Side-chain replacements in an antibody Fv directed at RNA polymerase subunit H

The target is DNA-directed RNA polymerase subunit H from unclassified Candidatus Micrarchaeota.

Target sequence: MVGKGFKHFLLPRVELEKNPEAILKKLKLDSVKRLPRVKAEDPSLEGIECKPGDMVRVENKNPVTGLKEEYYRVVVE

Starting Fv, with heavy and light chains each numbered sequentially: VH: QVQLVQSGAEVKKPGASVKVSCKASGYTFTNYIIHWVRQAPGQGLEWMGYIYPGDGATKYNEKFKGKATMTSDTSASTAYMELSSLRSDDTAVYYCARESRSTWGLDYWGQGTTVTVSS VL: DIVMTQSPSTLSASVGDRVTITCKASQSIDDDLAWYQQKPGKAPKLLISDAKNLQSGVPSRFSGSGSGTEFTLTISSLQPDDFATYFCQQYHTLPFTFGQGTKLEIK

Folding the sequences together gives this model.
Amino acid sequence: MVGKGFKHFLLPRVELEKNPEAILKKLKLDSVKRLPRVKAEDPSLEGIECKPGDMVRVENKNPVTGLKEEYYRVVVE
Amino acid sequence: QVQLVQSGAEVKKPGASVKVSCKASGYTFTNYIIHWVRQAPGQGLEWMGYIYPGDGATKYNEKFKGKATMTSDTSASTAYMELSSLRSDDTAVYYCARESRSTWGLDYWGQGTTVTVSS
Amino acid sequence: DIVMTQSPSTLSASVGDRVTITCKASQSIDDDLAWYQQKPGKAPKLLISDAKNLQSGVPSRFSGSGSGTEFTLTISSLQPDDFATYFCQQYHTLPFTFGQGTKLEIK
């Protein structure tokens, strides 16, 4: 990476997804197990009451375009 | 319980420097960005920049580049902001504030440090 | 820099009134707007993020609306504890910028 420390000017924000079934349908997935994983101890989950099997929504801000980018993870041990 | 406790008020002469501290407790210091915001008398809030103690990276409002230097000491859970070459228009209350990792709002603030610059 | 312009600068109201404070951005900030309350001698307190999302512990009489360039903070029934100065803040583009504030006073 040439001369770059950070890609984003805000740290990724994370919230518990309250309607995981709707998200699975939108993504055309049959289970949260198909999602990329995030460990329950991950720094981004501090302050969030979540447990293994929960879906979390992660949001970044693109520092060039200003557009929000979101993706989903399943919490694991 | 999240808390940010700042150092006490400072009275300085023009040309001096001041270093304001912001001690964090009740959360993992290296997981959250700390912002610095100033409030001059009779004026609103002004964003000065931030530091991420997790890797020491900083971002400055261009207005304060060369004026402000933001550092942190992870072993003391403390963020610092040094102001150099003080002028009378640097008189203000200086706040540290934590960036929420769920909302991006500034969810916890220090009590403020008054810096008065007078001849 | 994105300029945030609040109106009115000062608002006089009585307990029980419905009050509205406006914040306008000089360019679109989507919903990247926070509202803060500040009482004399105290640090600001976060009330609302993403234009409309009420922070935990903030009374439900506070609400926010808007997107793009125009935003409002509404207090549905003013309480004595609500007399303060209110600031909007954009976090869409660096540098982050605040509105100049709206002072809410007892009539």
């Amino acid at each position: 990476m040439v001369g770059k420390g950070f890609k984003h000017f805000l740290l990724p924000r994370v919230e518990l997804e309250k309607n995981p079934e709707a998200i699975l349908k939108k993504l055309k997935l049959d289970s949260v197990k198909r999602l990329p994983r995030v460990k329950a101890e991950d720094p981004s989950l501090e302050g969030i009451e979540c447990k293994p099997g929960d879906m979390v929504r992660v949001e970044n801000k693109n520092p060039v375009t200003g557009l929000k980018e979101e993706y989903y993870r399943v919490v694991v041990e | 319980q999240v808390q940010l406790v700042q150092s006490g008020a400072e009275v300085k002469k023009p040309g001096a420097s001041v270093k304001v501290s912001c001690k964090a407790s009740g959360y993992t210091f290296t997981n959250y960005i700390i912002h610095w915001v100033r409030q001059a008398p009779g004026q609103g809030l002004e964003w000065m920049g931030y530091i991420y103690p997790g890797d020491g990276a900083t971002k400055y409002n261009e207005k304060f580049k060369g004026k402000a230097t933001m550092t942190s000491d992870t072993s003391a859970s403390t963020a610092y902001m040094e102001l150099s070459s003080l002028r009378s228009d640097d008189t203000a209350v200086y706040y540290c504030a934590r960036e929420s990792r769920s909302t991006w709002g500034l969810d916890y603030w220090g009590q403020g440090t008054t810096v008065t610059v007078s001849s | 820099d994105i300029v945030m312009t609040q109106s009115p600068s000062t608002l006089s109201a009585s307990v029980g009134d419905r009050v509205t404070i406006t914040c306008k951005a000089s360019q679109s900030i989507d919903d990247d707007l926070a509202w803060y309350q500040q009482k004399p001698g105290k640090a600001p307190k976060l009330l609302i993020s993403d234009a409309k999302n009420l922070q935990s512990g903030v009374p439900s009489r506070f609400s926010g609306s808007g997107s793009g360039t125009e935003f409002t903070l509404t207090i549905s029934s003013l309480q004595p504890d609500d007399f303060a100065t209110y600031f909007c803040q954009q976090y869409h583009t660096l540098p982050f910028t605040f509105g100049q504030g709206t002072k809410l006073e007892i009539k």

All structures and binding effects described here are inferred by computation, and none has been measured.

Trial 1. Heavy S102D replaces a CDR-H3 serine that grazes target R13, V14 and E15. Per the model, it probably impairs recognition, and the starting Fv remains the template, the best design so far. No reliable binding geometry emerges, but repulsion between the aspartate and target E15 is a plausible cause.

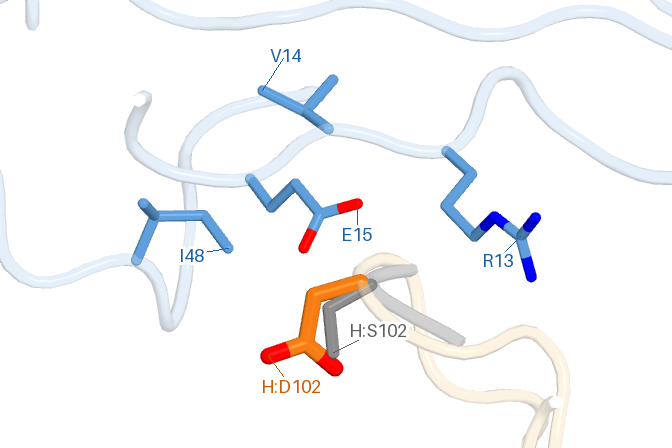
Heavy S102D near target R13, V14, E15 and I48, with the old side chain gray, the new one orange and target residues blue. In every panel, a dashed line is a polar contact in that particular model; only those that persist from model to model count as bonds in the text.

Trial 2. Heavy Y50R replaces a CDR-H2 tyrosine that lies against target F9 and hydrogen-bonds to its backbone. The prediction is a large regression from the template. The variant cannot be placed with confidence, perhaps because a flexible, charged side chain is a poor substitute for a ring beside phenylalanine.

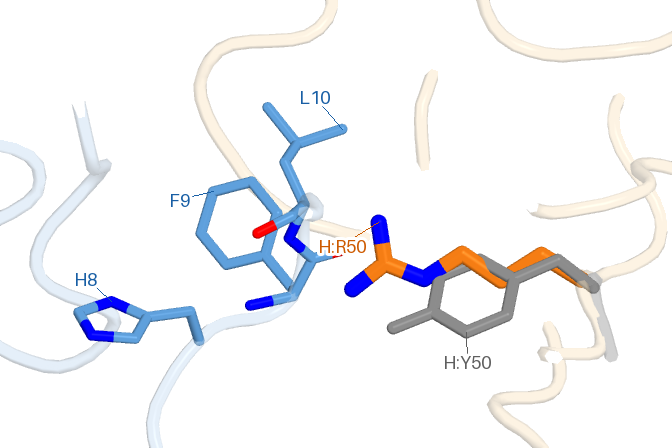
Heavy Y50R laid onto the template's pose, with target H8, F9 and L10.

Trial 3. Heavy Y32L + heavy S102R + light L94G alters three loops. The tyrosine rests on target E46 and bonds to its backbone, the serine skims target R13 to E15, and the leucine lies against target F9. Predicted affinity is reduced, and the template stands. Heavy L32 still touches target E46 and heavy R102 reaches target I48, but light G94 scarcely meets target F9, which heavy K59 now contacts. Heavy positions 28 and 32 each lose a hydrogen bond to target E46. These losses may outweigh the gains, although no single replacement can be blamed.

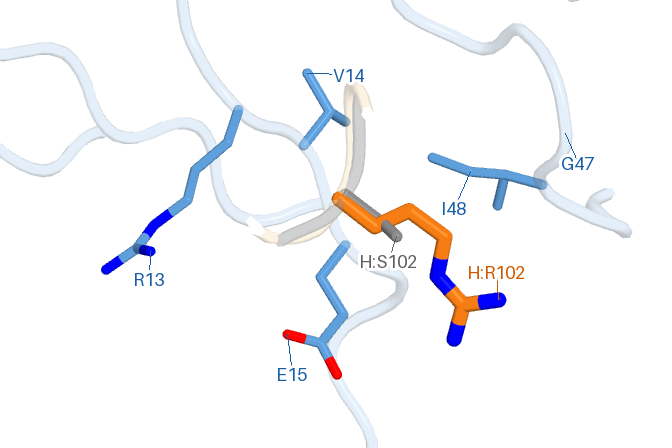
Heavy S102R with target R13, V14, E15, G47 and I48.

Trial 4. Light H92F replaces a CDR-L3 histidine whose backbone hydrogen-bonds to target K61. Binding is expected to increase, and the variant becomes the template. The backbone bond survives, and the phenyl ring settles against target G66. Glycine leaves its main chain accessible, which may suit a flat, nonpolar partner.

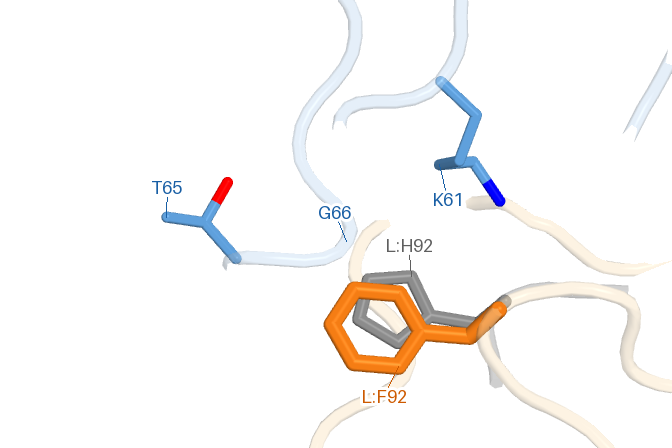
Light H92F with target K61, T65 and G66.

Trial 5. Heavy N31Y replaces a CDR-H1 asparagine that contacts target P43 and hydrogen-bonds to target E46. The complex is predicted to form less readily, so the replacement is dropped. Tyrosine lies against both residues but loses the hydrogen bond, and in this template the added packing apparently fails to compensate.

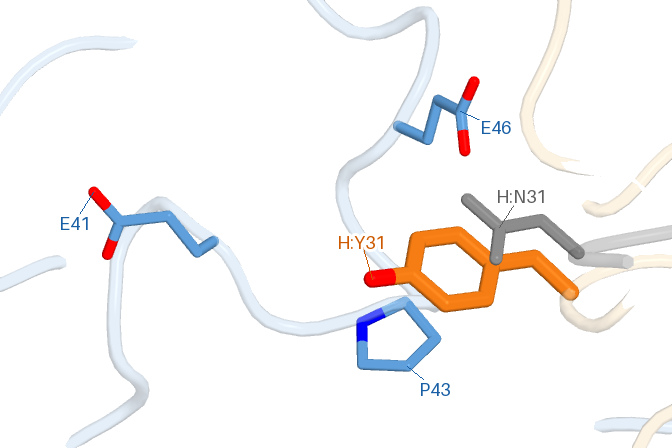
Heavy N31Y with target E41, P43 and E46.

Trial 6. Heavy W104F replaces a CDR-H3 tryptophan that touches target L10, R13, E59, N60, K61 and K68 and hydrogen-bonds to the backbone of target L11. Per the model, it probably impairs recognition severely, and the template is retained. No dependable arrangement is found. Phenylalanine is smaller and lacks the indole NH, suggesting that aromatic character alone is insufficient here.

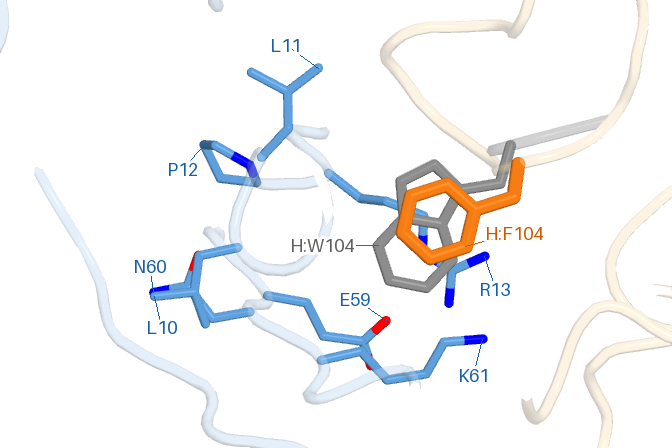
Heavy W104F with target L10 to R13 and E59 to K61.

Trial 7. Heavy S102R, now alone, replaces the serine that brushes target R13, V14 and E15. The computed result is an improvement on the template and is carried forward. Arginine hydrogen-bonds to the backbones of target V14, S44 and E46 and lies along target E15 and I48. Its length and multiple donors probably let it bridge two target segments beyond the span of serine.

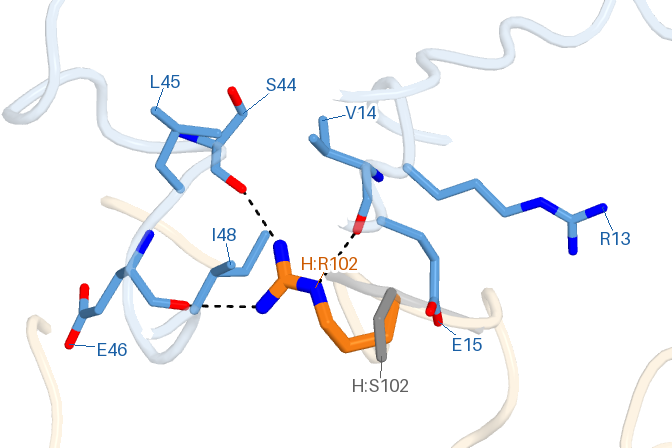
Heavy S102R with target R13 to E15, S44 to E46 and I48.

Trial 8. Heavy T28P replaces a CDR-H1 threonine that hydrogen-bonds to target E46 through both backbone and side chain. Modelled affinity is reduced, leaving the template unchanged. Proline merely rests against the glutamate, and heavy N31 loses its bond to that residue while heavy Y32 gains one. The likely cause is that proline has neither a backbone NH nor a hydroxyl.

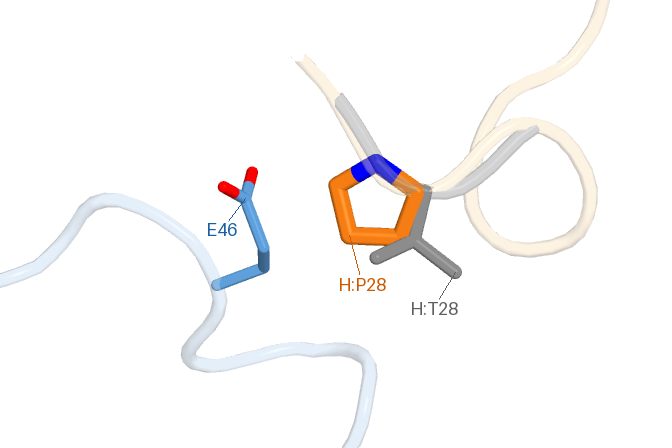
Heavy T28P with target E46.

Trial 9. Heavy N31Y + heavy S100D + heavy W104D replaces the asparagine contacting target P43 and E46, a serine with no lasting contact, and the tryptophan between the target segments around L11 and N60. The complex is predicted to form far less readily, and none of the three is kept. Its geometry is uncertain. Exchanging the indole for a small carboxylate near target E59 is a likely contributor, in keeping with trial 6, but that effect is not isolated.

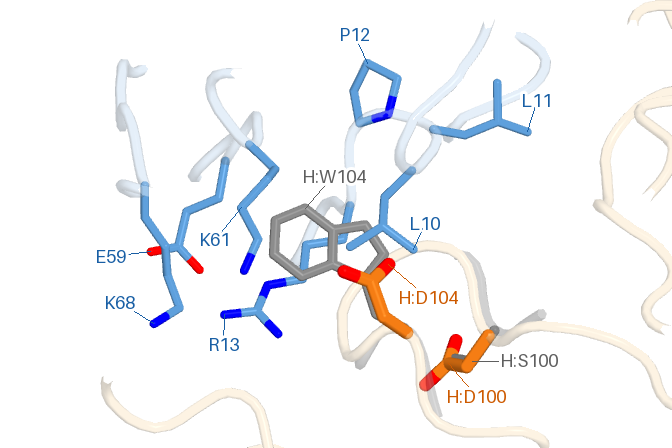
Heavy W104D and S100D laid onto the template's pose, with target L10 to R13, E59, K61 and K68.

Trial 10. Heavy N31Y + heavy G105T + light F96Y replaces the same asparagine beside target P43 and E46, a CDR-H3 glycine without a steady target partner, and a phenylalanine lying against target F9 and L10. Per the model, the combination probably enhances recognition, and it becomes the template. Heavy Y31 contacts target P43 and E46, heavy T105 makes no stable contact, and light Y96 only grazes target L10 and K61. Elsewhere, heavy Y32 gains a hydrogen bond to target E46, while light F92 and T93 meet target T65 and P63, respectively. Heavy E99 and R101 lose bonds to the target backbone at L11 and P12, and light D31 loses its salt bridge to target K68. The interface may have resettled as a whole, but the contacts do not reveal which replacement helps.

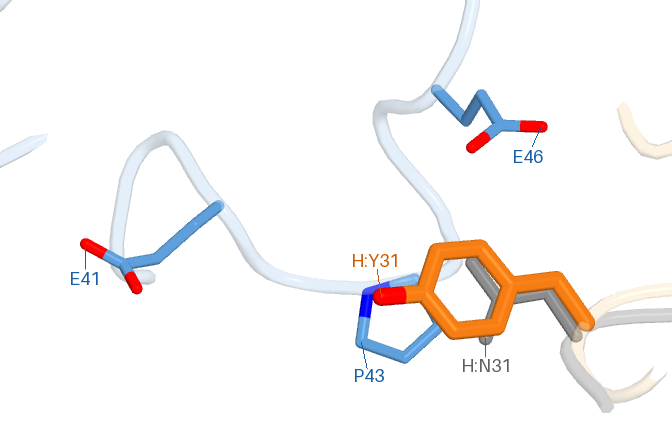
Heavy N31Y, one of the three replacements, with target E41, P43 and E46.

Trial 11. Heavy T103D replaces a threonine whose backbone hydrogen-bonds to target R13. The prediction is a large regression from the template, with no trustworthy placement of the variant. Aspartate might seem a natural partner for arginine, and the contacts do not explain the result. A disturbed CDR-H3 conformation is one possibility.

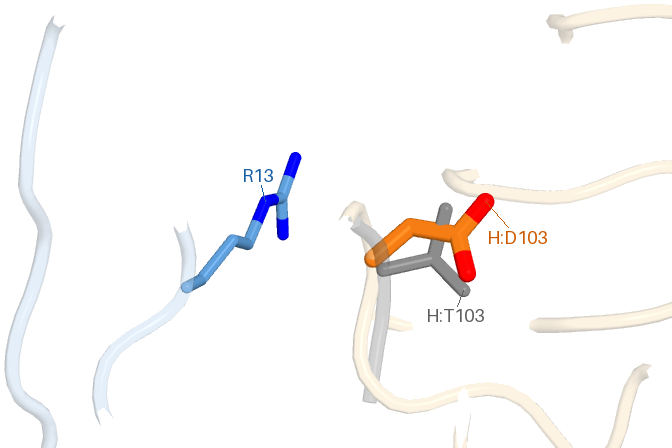
Heavy T103D with target R13.

Trial 12. Heavy T28N + heavy Y31F + heavy R102Q replaces the threonine bonded to target E46, the tyrosine against target P43 and E46, and the arginine spanning target V14, S44, E46 and I48. Predicted affinity is reduced, and the template stands. Heavy F31 preserves the packing, but heavy N28 hardly reaches target E46. Heavy Q102 still touches target I48, yet bonds only to the backbone of target E46. Heavy Y32 trades its hydrogen bond for packing and light F92 leaves target T65, although heavy R101 gains a bond to the backbone of target P43. A thinner hydrogen-bond network is the probable collective cause.

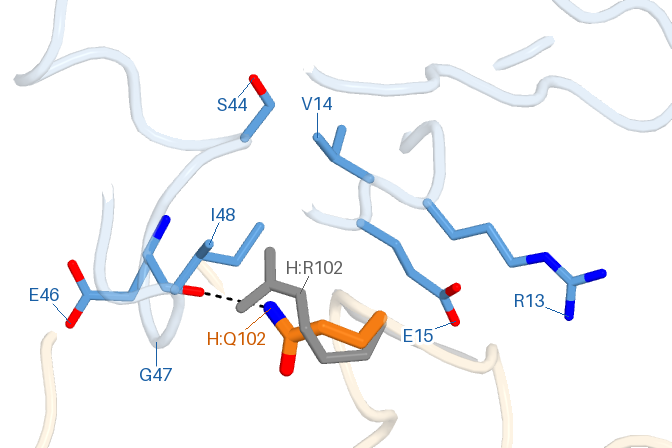
Heavy R102Q with target R13 to E15, S44 and E46 to I48.

Trial 13. Heavy G54E replaces a CDR-H2 glycine with no persistent target contact. Binding is expected to stay about level with the template, which is retained. Glutamate likewise finds no partner, presumably because the position lies outside the interface.

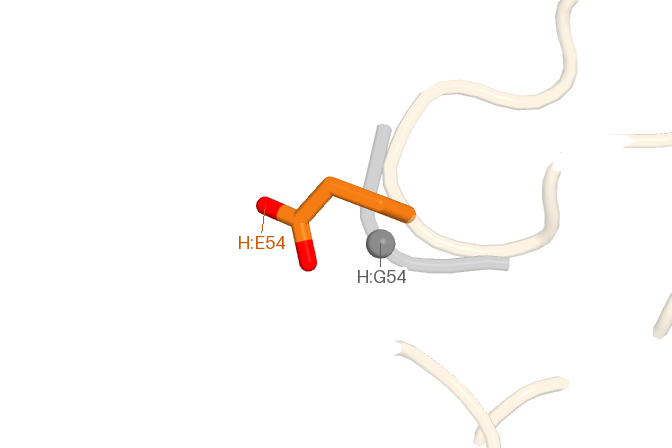
Heavy G54E, with no target residue near enough to be drawn.

Trial 14. Heavy Y32H replaces a tyrosine that hydrogen-bonds to target E46. The complex is predicted to form less readily, and the replacement is dropped. Histidine makes only glancing contact, probably because it is too short to reproduce the hydroxyl's bond. Heavy R101 regains its bond to the backbone of target P12, apparently without making up the loss.

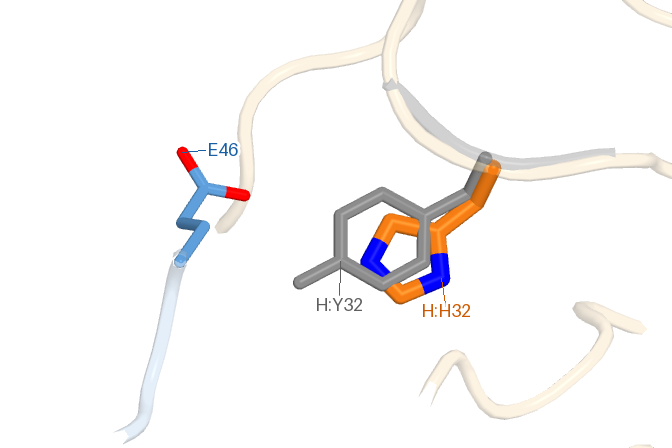
Heavy Y32H with target E46.

Trial 15. Heavy R102L replaces the arginine that touches target I48 and bonds to the backbones of target V14, S44 and E46. Per the model, it probably impairs recognition severely, and the template stands. Leucine only brushes target R13 and V14. Heavy Y32 also exchanges its bond to target E46 for packing, while heavy W104 and light D30 lose their interactions with target K68. A side chain without donors presumably cannot engage this stretch of backbone.

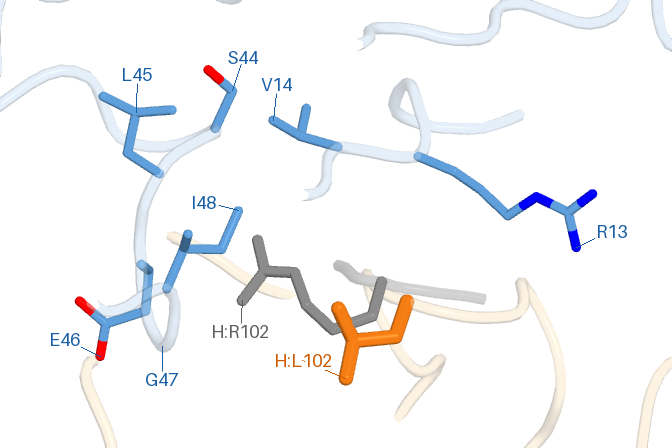
Heavy R102L with target R13, V14 and S44 to I48.

The best design overall is the template from trial 10, carrying heavy N31Y + heavy S102R + heavy G105T + light H92F + light F96Y. It is predicted to bind far better than the starting Fv, with moderate confidence in the modelled interface.

Final sequence: VH: QVQLVQSGAEVKKPGASVKVSCKASGYTFTYYIIHWVRQAPGQGLEWMGYIYPGDGATKYNEKFKGKATMTSDTSASTAYMELSSLRSDDTAVYYCARESRRTWTLDYWGQGTTVTVSS VL: DIVMTQSPSTLSASVGDRVTITCKASQSIDDDLAWYQQKPGKAPKLLISDAKNLQSGVPSRFSGSGSGTEFTLTISSLQPDDFATYFCQQYFTLPYTFGQGTKLEIK

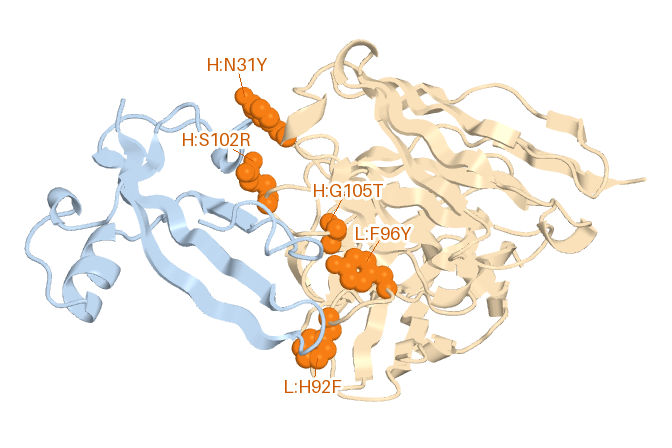
The final complex, with the target pale blue, the binder pale orange and side chains that differ from the start as orange spheres.

The predictions favor an interface built around CDR-H3. Heavy 104 calls for tryptophan, which combines broad packing with a bond to the backbone of target L11. Heavy 102 calls for arginine, whose donors reach the backbones of target V14, S44 and E46. In CDR-H1, the hydroxyl-bearing heavy T28 and Y32 are favored as partners for target E46, whereas heavy Y31 is supported only together with heavy T105 and light Y96. Light 92 favors phenylalanine against target T65 and G66. The acidic light D30, D32 and D50 pair with the basic target residues K68, K61 and R13, although no trial tests them.

The predictions disfavor aspartate at heavy 102 or 103, leucine at heavy 102, smaller residues at heavy 104, arginine in place of heavy Y50, and replacements at heavy 28 or 32 that give up hydrogen bonds to target E46.